Designing a Nanobody Against a Bacterial Glutaredoxin Domain

The target was a bacterial glutaredoxin domain-containing protein. Its binding site combined an arginine-rich segment, a loop bordered by nonpolar side chains, and an exposed phenylalanine. The binder was a nanobody, whose three variable loops are called CDR1, CDR2 and CDR3. All structures and outcomes described here came from computation rather than measurement.

Target sequence: MSTEQFPHRIVILPARRCRRSRKIMQYLDERGIPYTRIPLETDEGVAIAQRYNMRASPGILVDGVSHNPFEILDPDRCRVDEEKARALFGPHRGQ

Starting nanobody: QVQLVESGGGLVQPGRSLRLSCAASGYDISLLDSAWYRQAPGKQRELVASIRFYGRIDYADSVKGRFTISRDNGKNTVYLQMNSLKPEDTAVYYCNVLWEEYWGQGTQVTVSS

Structure prediction before any mutation:
Amino acid sequence: MSTEQFPHRIVILPARRCRRSRKIMQYLDERGIPYTRIPLETDEGVAIAQRYNMRASPGILVDGVSHNPFEILDPDRCRVDEEKARALFGPHRGQ
Amino acid sequence: QVQLVESGGGLVQPGRSLRLSCAASGYDISLLDSAWYRQAPGKQRELVASIRFYGRIDYADSVKGRFTISRDNGKNTVYLQMNSLKPEDTAVYYCNVLWEEYWGQGTQVTVSS
């Protein structure tokens, strides 16, 4: 049994021309939080999206669990909610 | 909260075309799973066409080759182009986005001589 097949615990499946993808990756990049990027324009990205029954861009995996991007985005402004994002992506110590 | 508005329905003769639109307000629906459903009087709501956020499109057998689902991320809108309309296409058409929890109010399509 494998609970992780990726180099990092956080995996982002971004789409080209997707504001949510950009905002979430920018959040991670600005804070130095490592993640694996697998674009939805690739066969690998689509296969992962299908396997985890993802319904929205970007796909998000944290510790092998799929998360909807709206768990951490303010839908009105397409802005990352700091408290929710910290809870989801935050240091392993509290996670 | 998501508000979806379907438009473009109407009364048309068999063989004609209609273009349905589903516009969202206050919410960016680009790159979300989207679908069109329809419900005729006395029948169950059925899937007509879907577009997955990663681009895969599926159609009900009864509309393949006649209907085309598409989206315009710049206009925050999902479309259903309906060509070669038949009387059996008569129904209220509903837009569904992301999860089955978000539905529009529907737009009536009537195909009759």

Residues are numbered sequentially along each chain, not by an antibody scheme. In the starting model, the binder's CDR1 ran past target R20, S57 and R55, its CDR2 lay against target L40, V46 and A49, and its CDR3 reached target N68 and F70. Every substitution below was in the binder. Each variant was built on and compared with the incumbent, the best design up to that point, and its substitutions were carried forward only if it became the new incumbent.

With R52Y+W99V in place, predicted binding fell sharply. In CDR2, R52 had hydrogen-bonded to the backbone of target M54, despite the nearby like charge of target R55. In CDR3, W99 had rested against target R55 and N68. The variant could not be placed reliably, so any benefit from removing the repulsion was apparently outweighed.

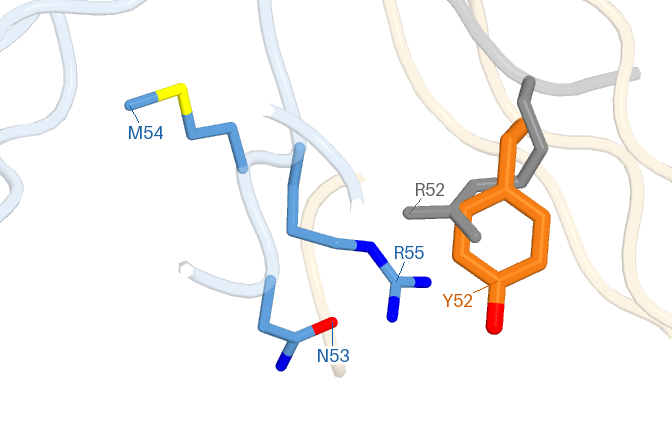
R52Y near target N53, M54 and R55, with the old side chain in gray, the new one in orange and target residues in blue. Each close-up shows one of several predicted models, with close polar atoms joined by dashes; the text goes by what most predictions agree on, which may be fewer bonds.

L31D+L98D was predicted to bind far more weakly than the incumbent and had no dependable docked position. L31 in CDR1 had nestled against target A15, C18 and S57, and L98 in CDR3 against target R55 and F70. Aspartate might seem suited to an arginine-rich target, but it probably could not replace this nonpolar packing.

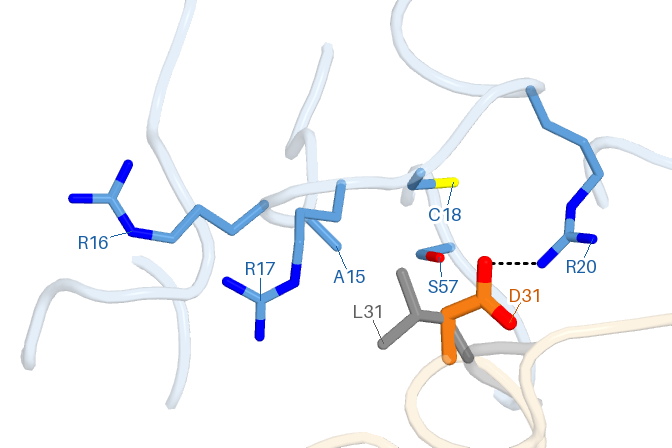
L31D beside target A15, C18, R20 and S57.

Once D28Q+L31T+F53W was made, the modelled interaction was severely undermined, leaving no credible complex. D28 in CDR1 had made a backbone hydrogen bond to target R20, while F53 in CDR2 had fitted among target L40, A49 and M54 through S57. Lost charge, a shortened residue 31 or crowding by tryptophan could each have contributed.

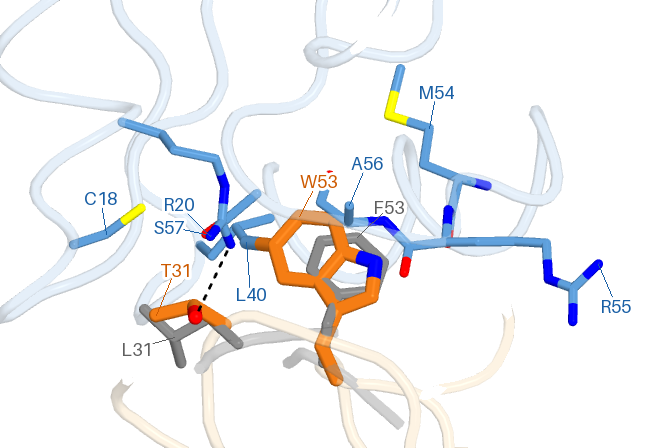
F53W and L31T with target C18, R20, L40 and M54 through S57.

The variant D33T+Y54R+W99H was classed as strongly affinity-reducing in the prediction, and its orientation was unresolved. Threonine could not keep the salt bridge from D33 in CDR1 to target R55. Arginine brought charge to where Y54 in CDR2 had touched target V46, A49 and Q50, and histidine offered less surface than W99.

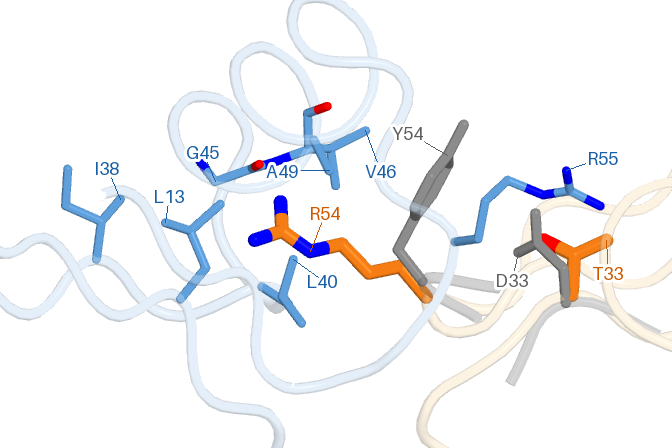
Y54R and D33T laid onto the earlier design's pose, near target V46, A49 and R55.

When the binder acquired G26N+Y27R+L98F, the complex was predicted to be more stable, and this variant became the incumbent. In CDR1, N26 only grazed target D76, much as glycine had. R27 gave up tyrosine's contact with target F70, kept that with P75, and formed a salt bridge to D76. F98 lay against target R55, where a flat ring could suit the planar guanidinium group, although the gain could not be assigned to any one substitution.

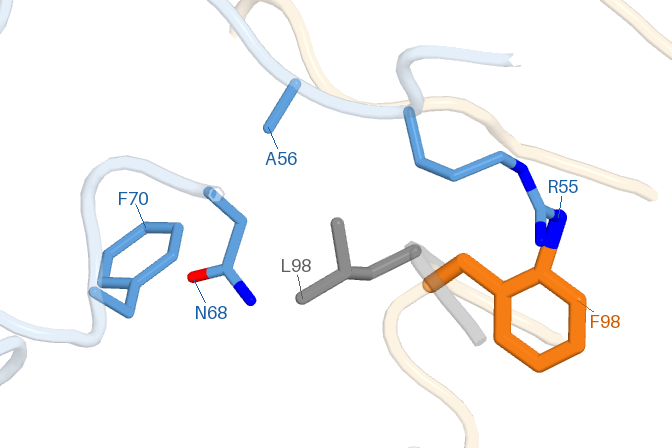
L98F beside target R55, A56, N68 and F70.

With R27Y+L31N in place, predicted binding dropped steeply and no reliable pose emerged. Restoring tyrosine removed the new salt bridge to target D76. Since the starting design had docked with Y27, the likelier cause was polar asparagine in leucine's place against target A15 and C18.

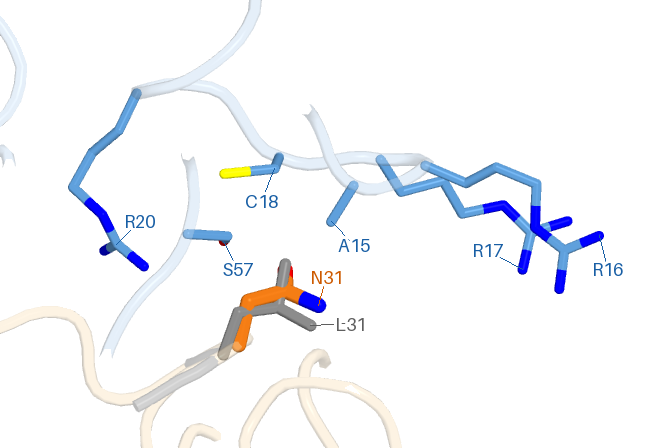
L31N near target A15, C18, R20 and S57.

Against the incumbent, D33W+W99Y was computed to bind much more weakly, with no trustworthy placement. W99 had no steady target contact in this incumbent, whereas D33 held target R55 through both backbone and side chain. Exchanging that small anion for a bulky indole was the more plausible source of damage.

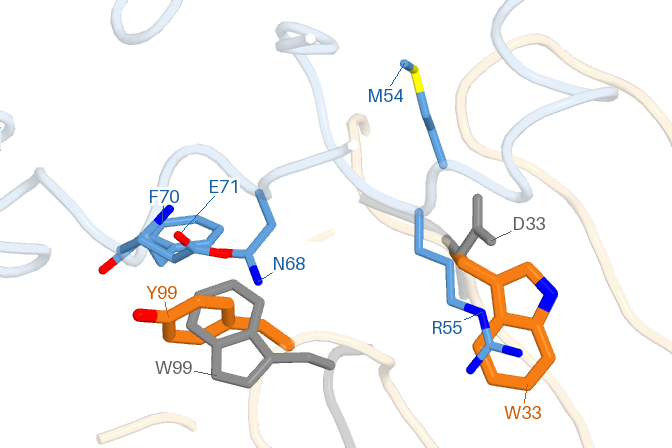
D33W and W99Y with target R55, N68 and F70.

Once D28Y+L32D+Y54F was introduced, the predicted interaction was badly weakened and the docking became uncertain. D28 had only brushed target R20, and phenylalanine retained the ring that Y54 had set against target V46 and A49. L32 in CDR1, however, had packed among target R20, A56 and F70, where a carboxylate would probably be costly to bury.

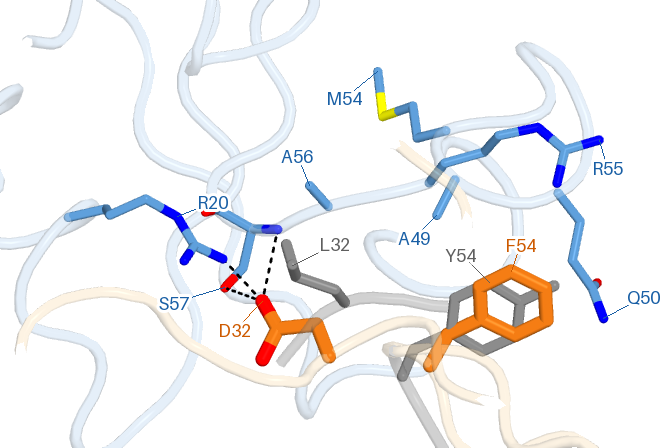
L32D and Y54F near target R20, A49, Q50 and A56.

Prediction placed L31E+D33G firmly among the affinity-reducing variants, without a settled binding position. Glutamate put charge where leucine had met target A15 and C18, and glycine removed the side chain that paired with target R55. Either loss might have unseated CDR1.

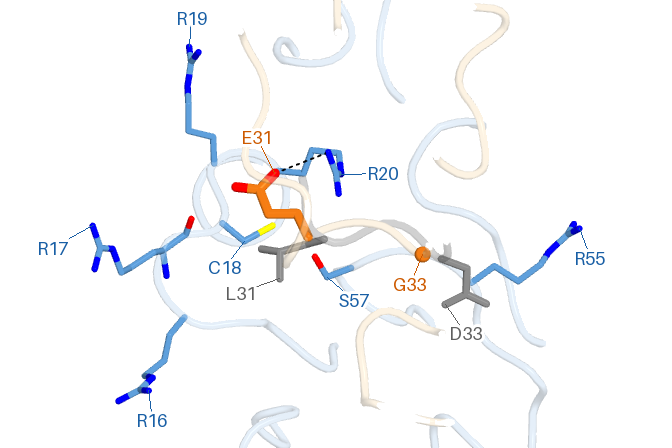
L31E and D33G with target C18, R20, R55 and S57.

After the binder acquired S30Q+L31V, the modelled complex was much less stable. In CDR1, Q30 lost the backbone hydrogen bond that serine had made to target R20. V31 kept its own bond to R20 but lost leucine's packing and its backbone pairing with target S57. Binder L32 and F53 also slipped from target R20 and A49, respectively, suggesting that nonpolar character at position 31 might not suffice without leucine's reach.

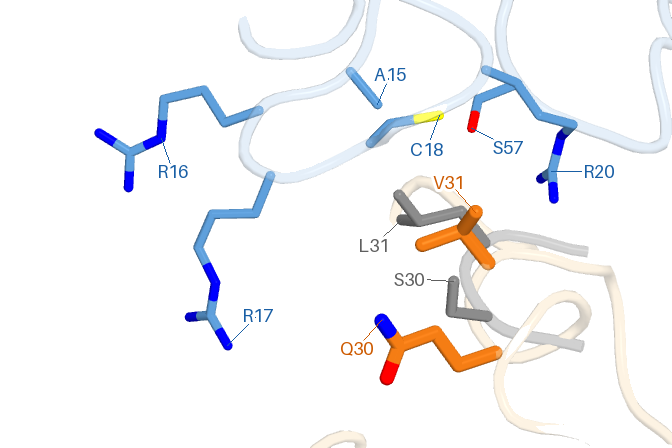
L31V and S30Q beside target A15, C18, R20 and S57.

With F98Y in place, predicted binding stayed about level, and the incumbent was retained. Tyrosine still lay on target R55 and also touched A56, while binder L32 lost contact with target R20. The position evidently tolerated either ring, with no clear benefit from the hydroxyl.

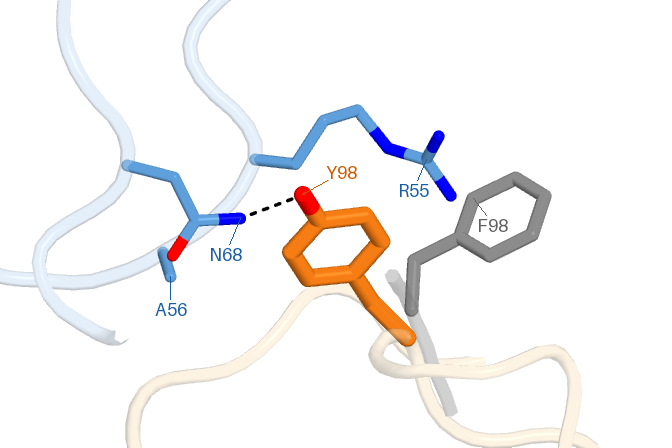
F98Y near target R55, A56 and N68.

R27H+S30A+L32Y was expected to bind far more weakly than the incumbent and could not be docked with confidence. Histidine was unlikely to keep the salt bridge to target D76, and tyrosine may have been too large for leucine's space among target R20, A56 and F70. Alanine could in principle have kept serine's backbone bond to target R20.

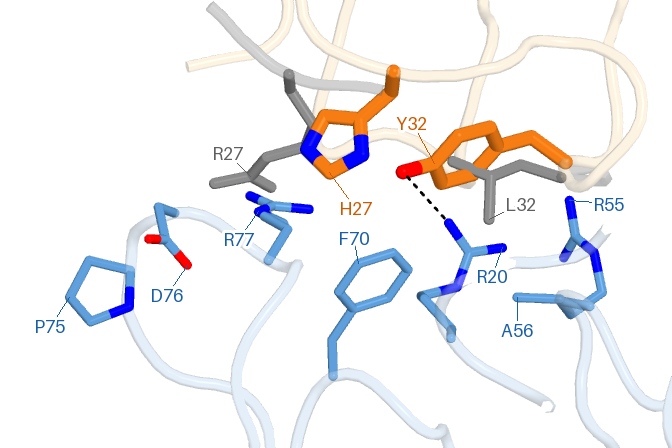
L32Y and R27H with target R20, A56, F70, P75 and D76.

Once Y54V was made, the predicted interaction was weakened. Tyrosine had lain against target V46 and A49, whereas valine made only glancing contact with target L40, A49 and Q50. Neighboring binder F53 also lost target A49. This lone substitution suggested that position 54 needed a larger side chain to reach the target's helix.

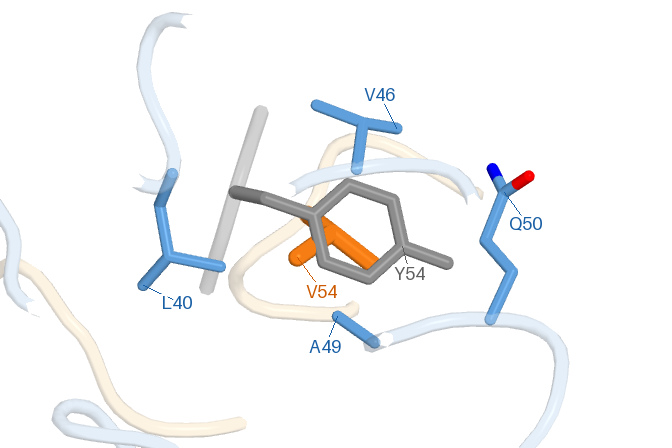
Y54V beside target L40, V46, A49 and Q50.

The pair R56A+F98L was computed to be strongly affinity-reducing. Binder R56 in CDR2 had just skimmed target Q50, and alanine made no steady contact. L98 met target F70 instead of R55, while binder L32 and F53 lost target R20 and A49, respectively. The result was consistent with a useful ring at position 98, though R56A may have shared responsibility.

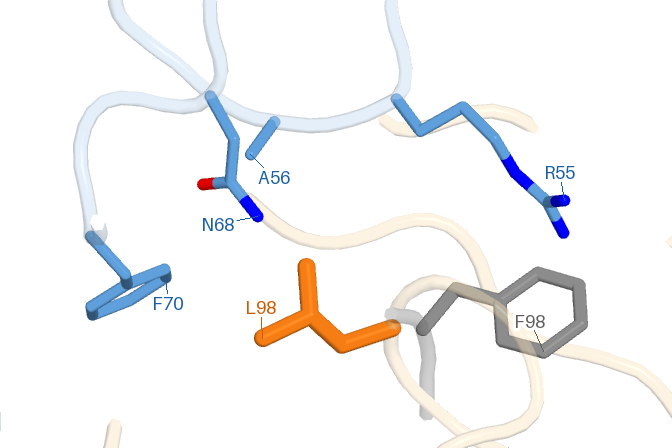
F98L near target R55, A56, N68 and F70.

When the binder acquired R52S+F53I, the complex was predicted to be about as stable as before, and the incumbent stood. Serine gave up both the hydrogen bond to target M54 and the repulsion from target R55. Isoleucine kept contact with target M54, R55 and A56 but not L40, A49 or S57. Gains and losses may have cancelled, but neither original side chain appeared indispensable.

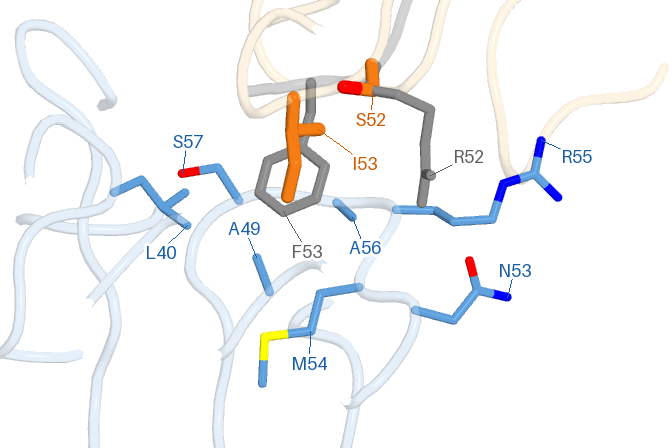
F53I and R52S with target L40, A49 and M54 through S57.

With Y102N in place, predicted binding rose, making this variant the incumbent. Neither residue at this CDR3 position touched the target steadily, so direct contacts did not explain the gain. An indirect effect on the loop was possible, since binder F98 now reached target A56 and N68 as well as R55, and binder W99 lay against target N68 and F70.

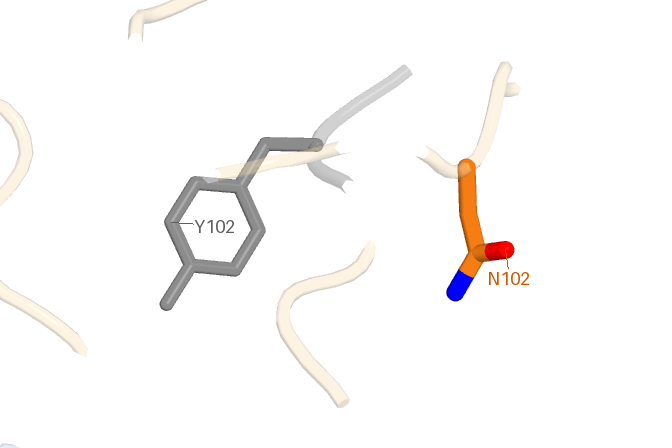
Y102N with the old binder laid onto the new pose and no target residue close enough to be drawn.

Relative to that incumbent, F98E+W99Y was predicted to bind far more weakly. E98 hydrogen-bonded to target N68 but lost the ring's packing, and Y99 shifted from target N68 and F70 to R55. Although binder L31 gained contact with target S57, binder L32 left target R20, and the salt bridges from binder R27 and D33 disappeared. Replacing these CDR3 rings seemed to disturb the wider interface.

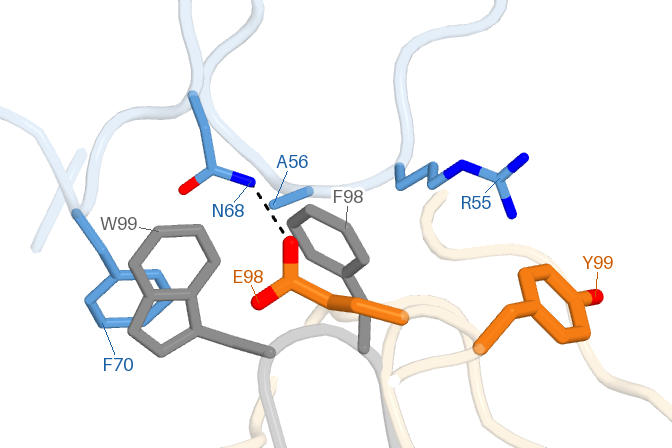
F98E and W99Y beside target R55, A56, N68 and F70.

Once S30G+F53L was made, the modelled interaction was strengthened, and both substitutions were carried forward. L53 kept contact with target L40, M54, R55 and A56, giving up A49 and S57. G30 paired with the backbone of target R17 in place of serine's bond to R20. Binder D28 also left target R20, pairing with the backbone of R19 and forming a salt bridge to R22. Binder R27 lost target P75 and D76 and came near the like charge of R17. Glycine's flexibility may have permitted this rearrangement of CDR1, but neither substitution was tested alone.

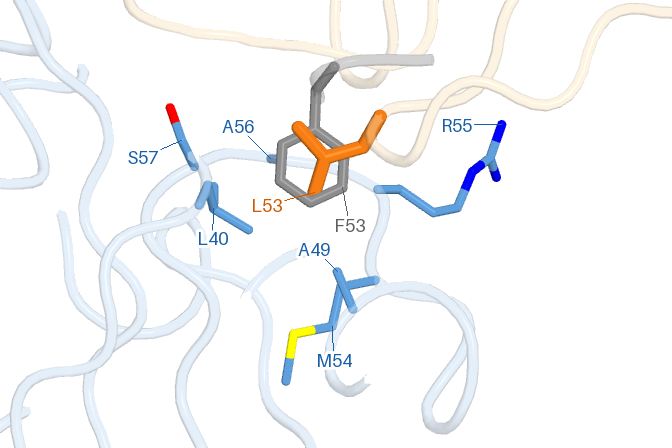
F53L among target L40, A49 and M54 through S57.

The variant L53D was predicted to be severely affinity-reducing, with no reliable complex. Leucine had packed against target L40, M54, R55 and A56. Because phenylalanine, isoleucine and leucine had all been accommodated here, the likely cause was a charge placed in a largely nonpolar niche, even with target R55 nearby.

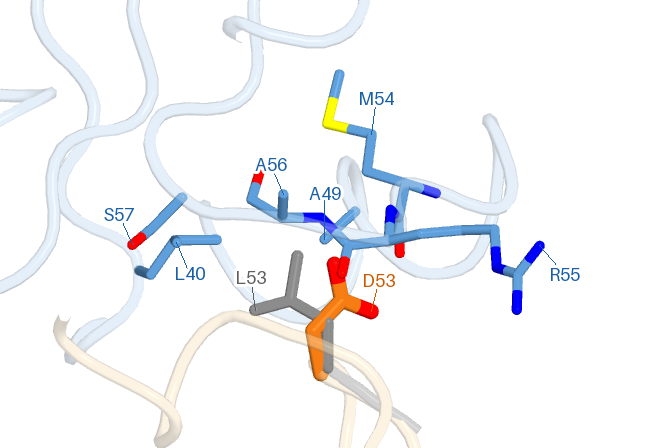
L53D laid onto the earlier design's pose, near target L40, M54, R55 and A56.

The best design overall therefore carried G26N+Y27R+S30G+F53L+L98F+Y102N. It was predicted to bind far better than the starting nanobody, with a confidently modelled interface.

Final nanobody: QVQLVESGGGLVQPGRSLRLSCAASNRDIGLLDSAWYRQAPGKQRELVASIRLYGRIDYADSVKGRFTISRDNGKNTVYLQMNSLKPEDTAVYYCNVFWEENWGQGTQVTVSS

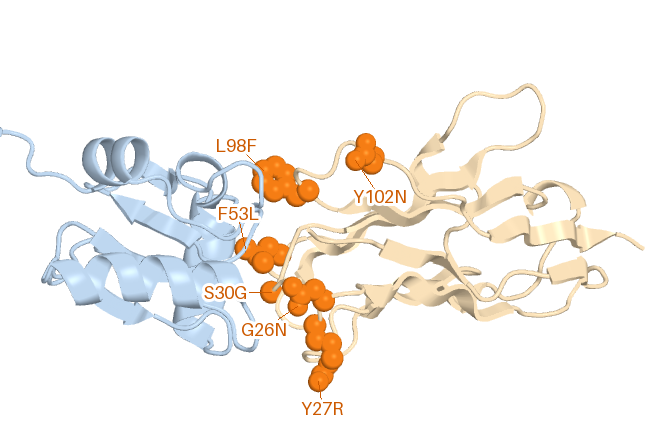
The whole final complex, with the target in pale blue, the binder in pale orange and side chains that differ from the start as orange spheres.

For this target, the predictions favored a CDR1 that paired its backbone with target R17, R19, S57 and R55, with glycine at binder position 30. They favored leucines at binder 31 and 32, against target A15 and target A56 and F70, respectively, and aspartates at binder 28 and 33 to meet target R22 and R55. Beyond CDR1, they favored a nonpolar residue at binder 53 beside target L40 and M54, tyrosine at 54 against target A49 and Q50 and hydrogen-bonded to N53, phenylalanine or tyrosine at 98 over target R55, and tryptophan at 99 on target F70. Asparagine at binder 102 helped without touching the target.

The predictions disfavored shrinking binder residue 54, and every variant that replaced L31, L32 or D33 fared much worse, although always with other substitutions present. Above all, they argued against adding acidic residues at binder 31, 32, 53 or 98 merely because the target was rich in arginine. Negative charge was favored where it could form a salt bridge, and nonpolar side chains where the two surfaces packed together.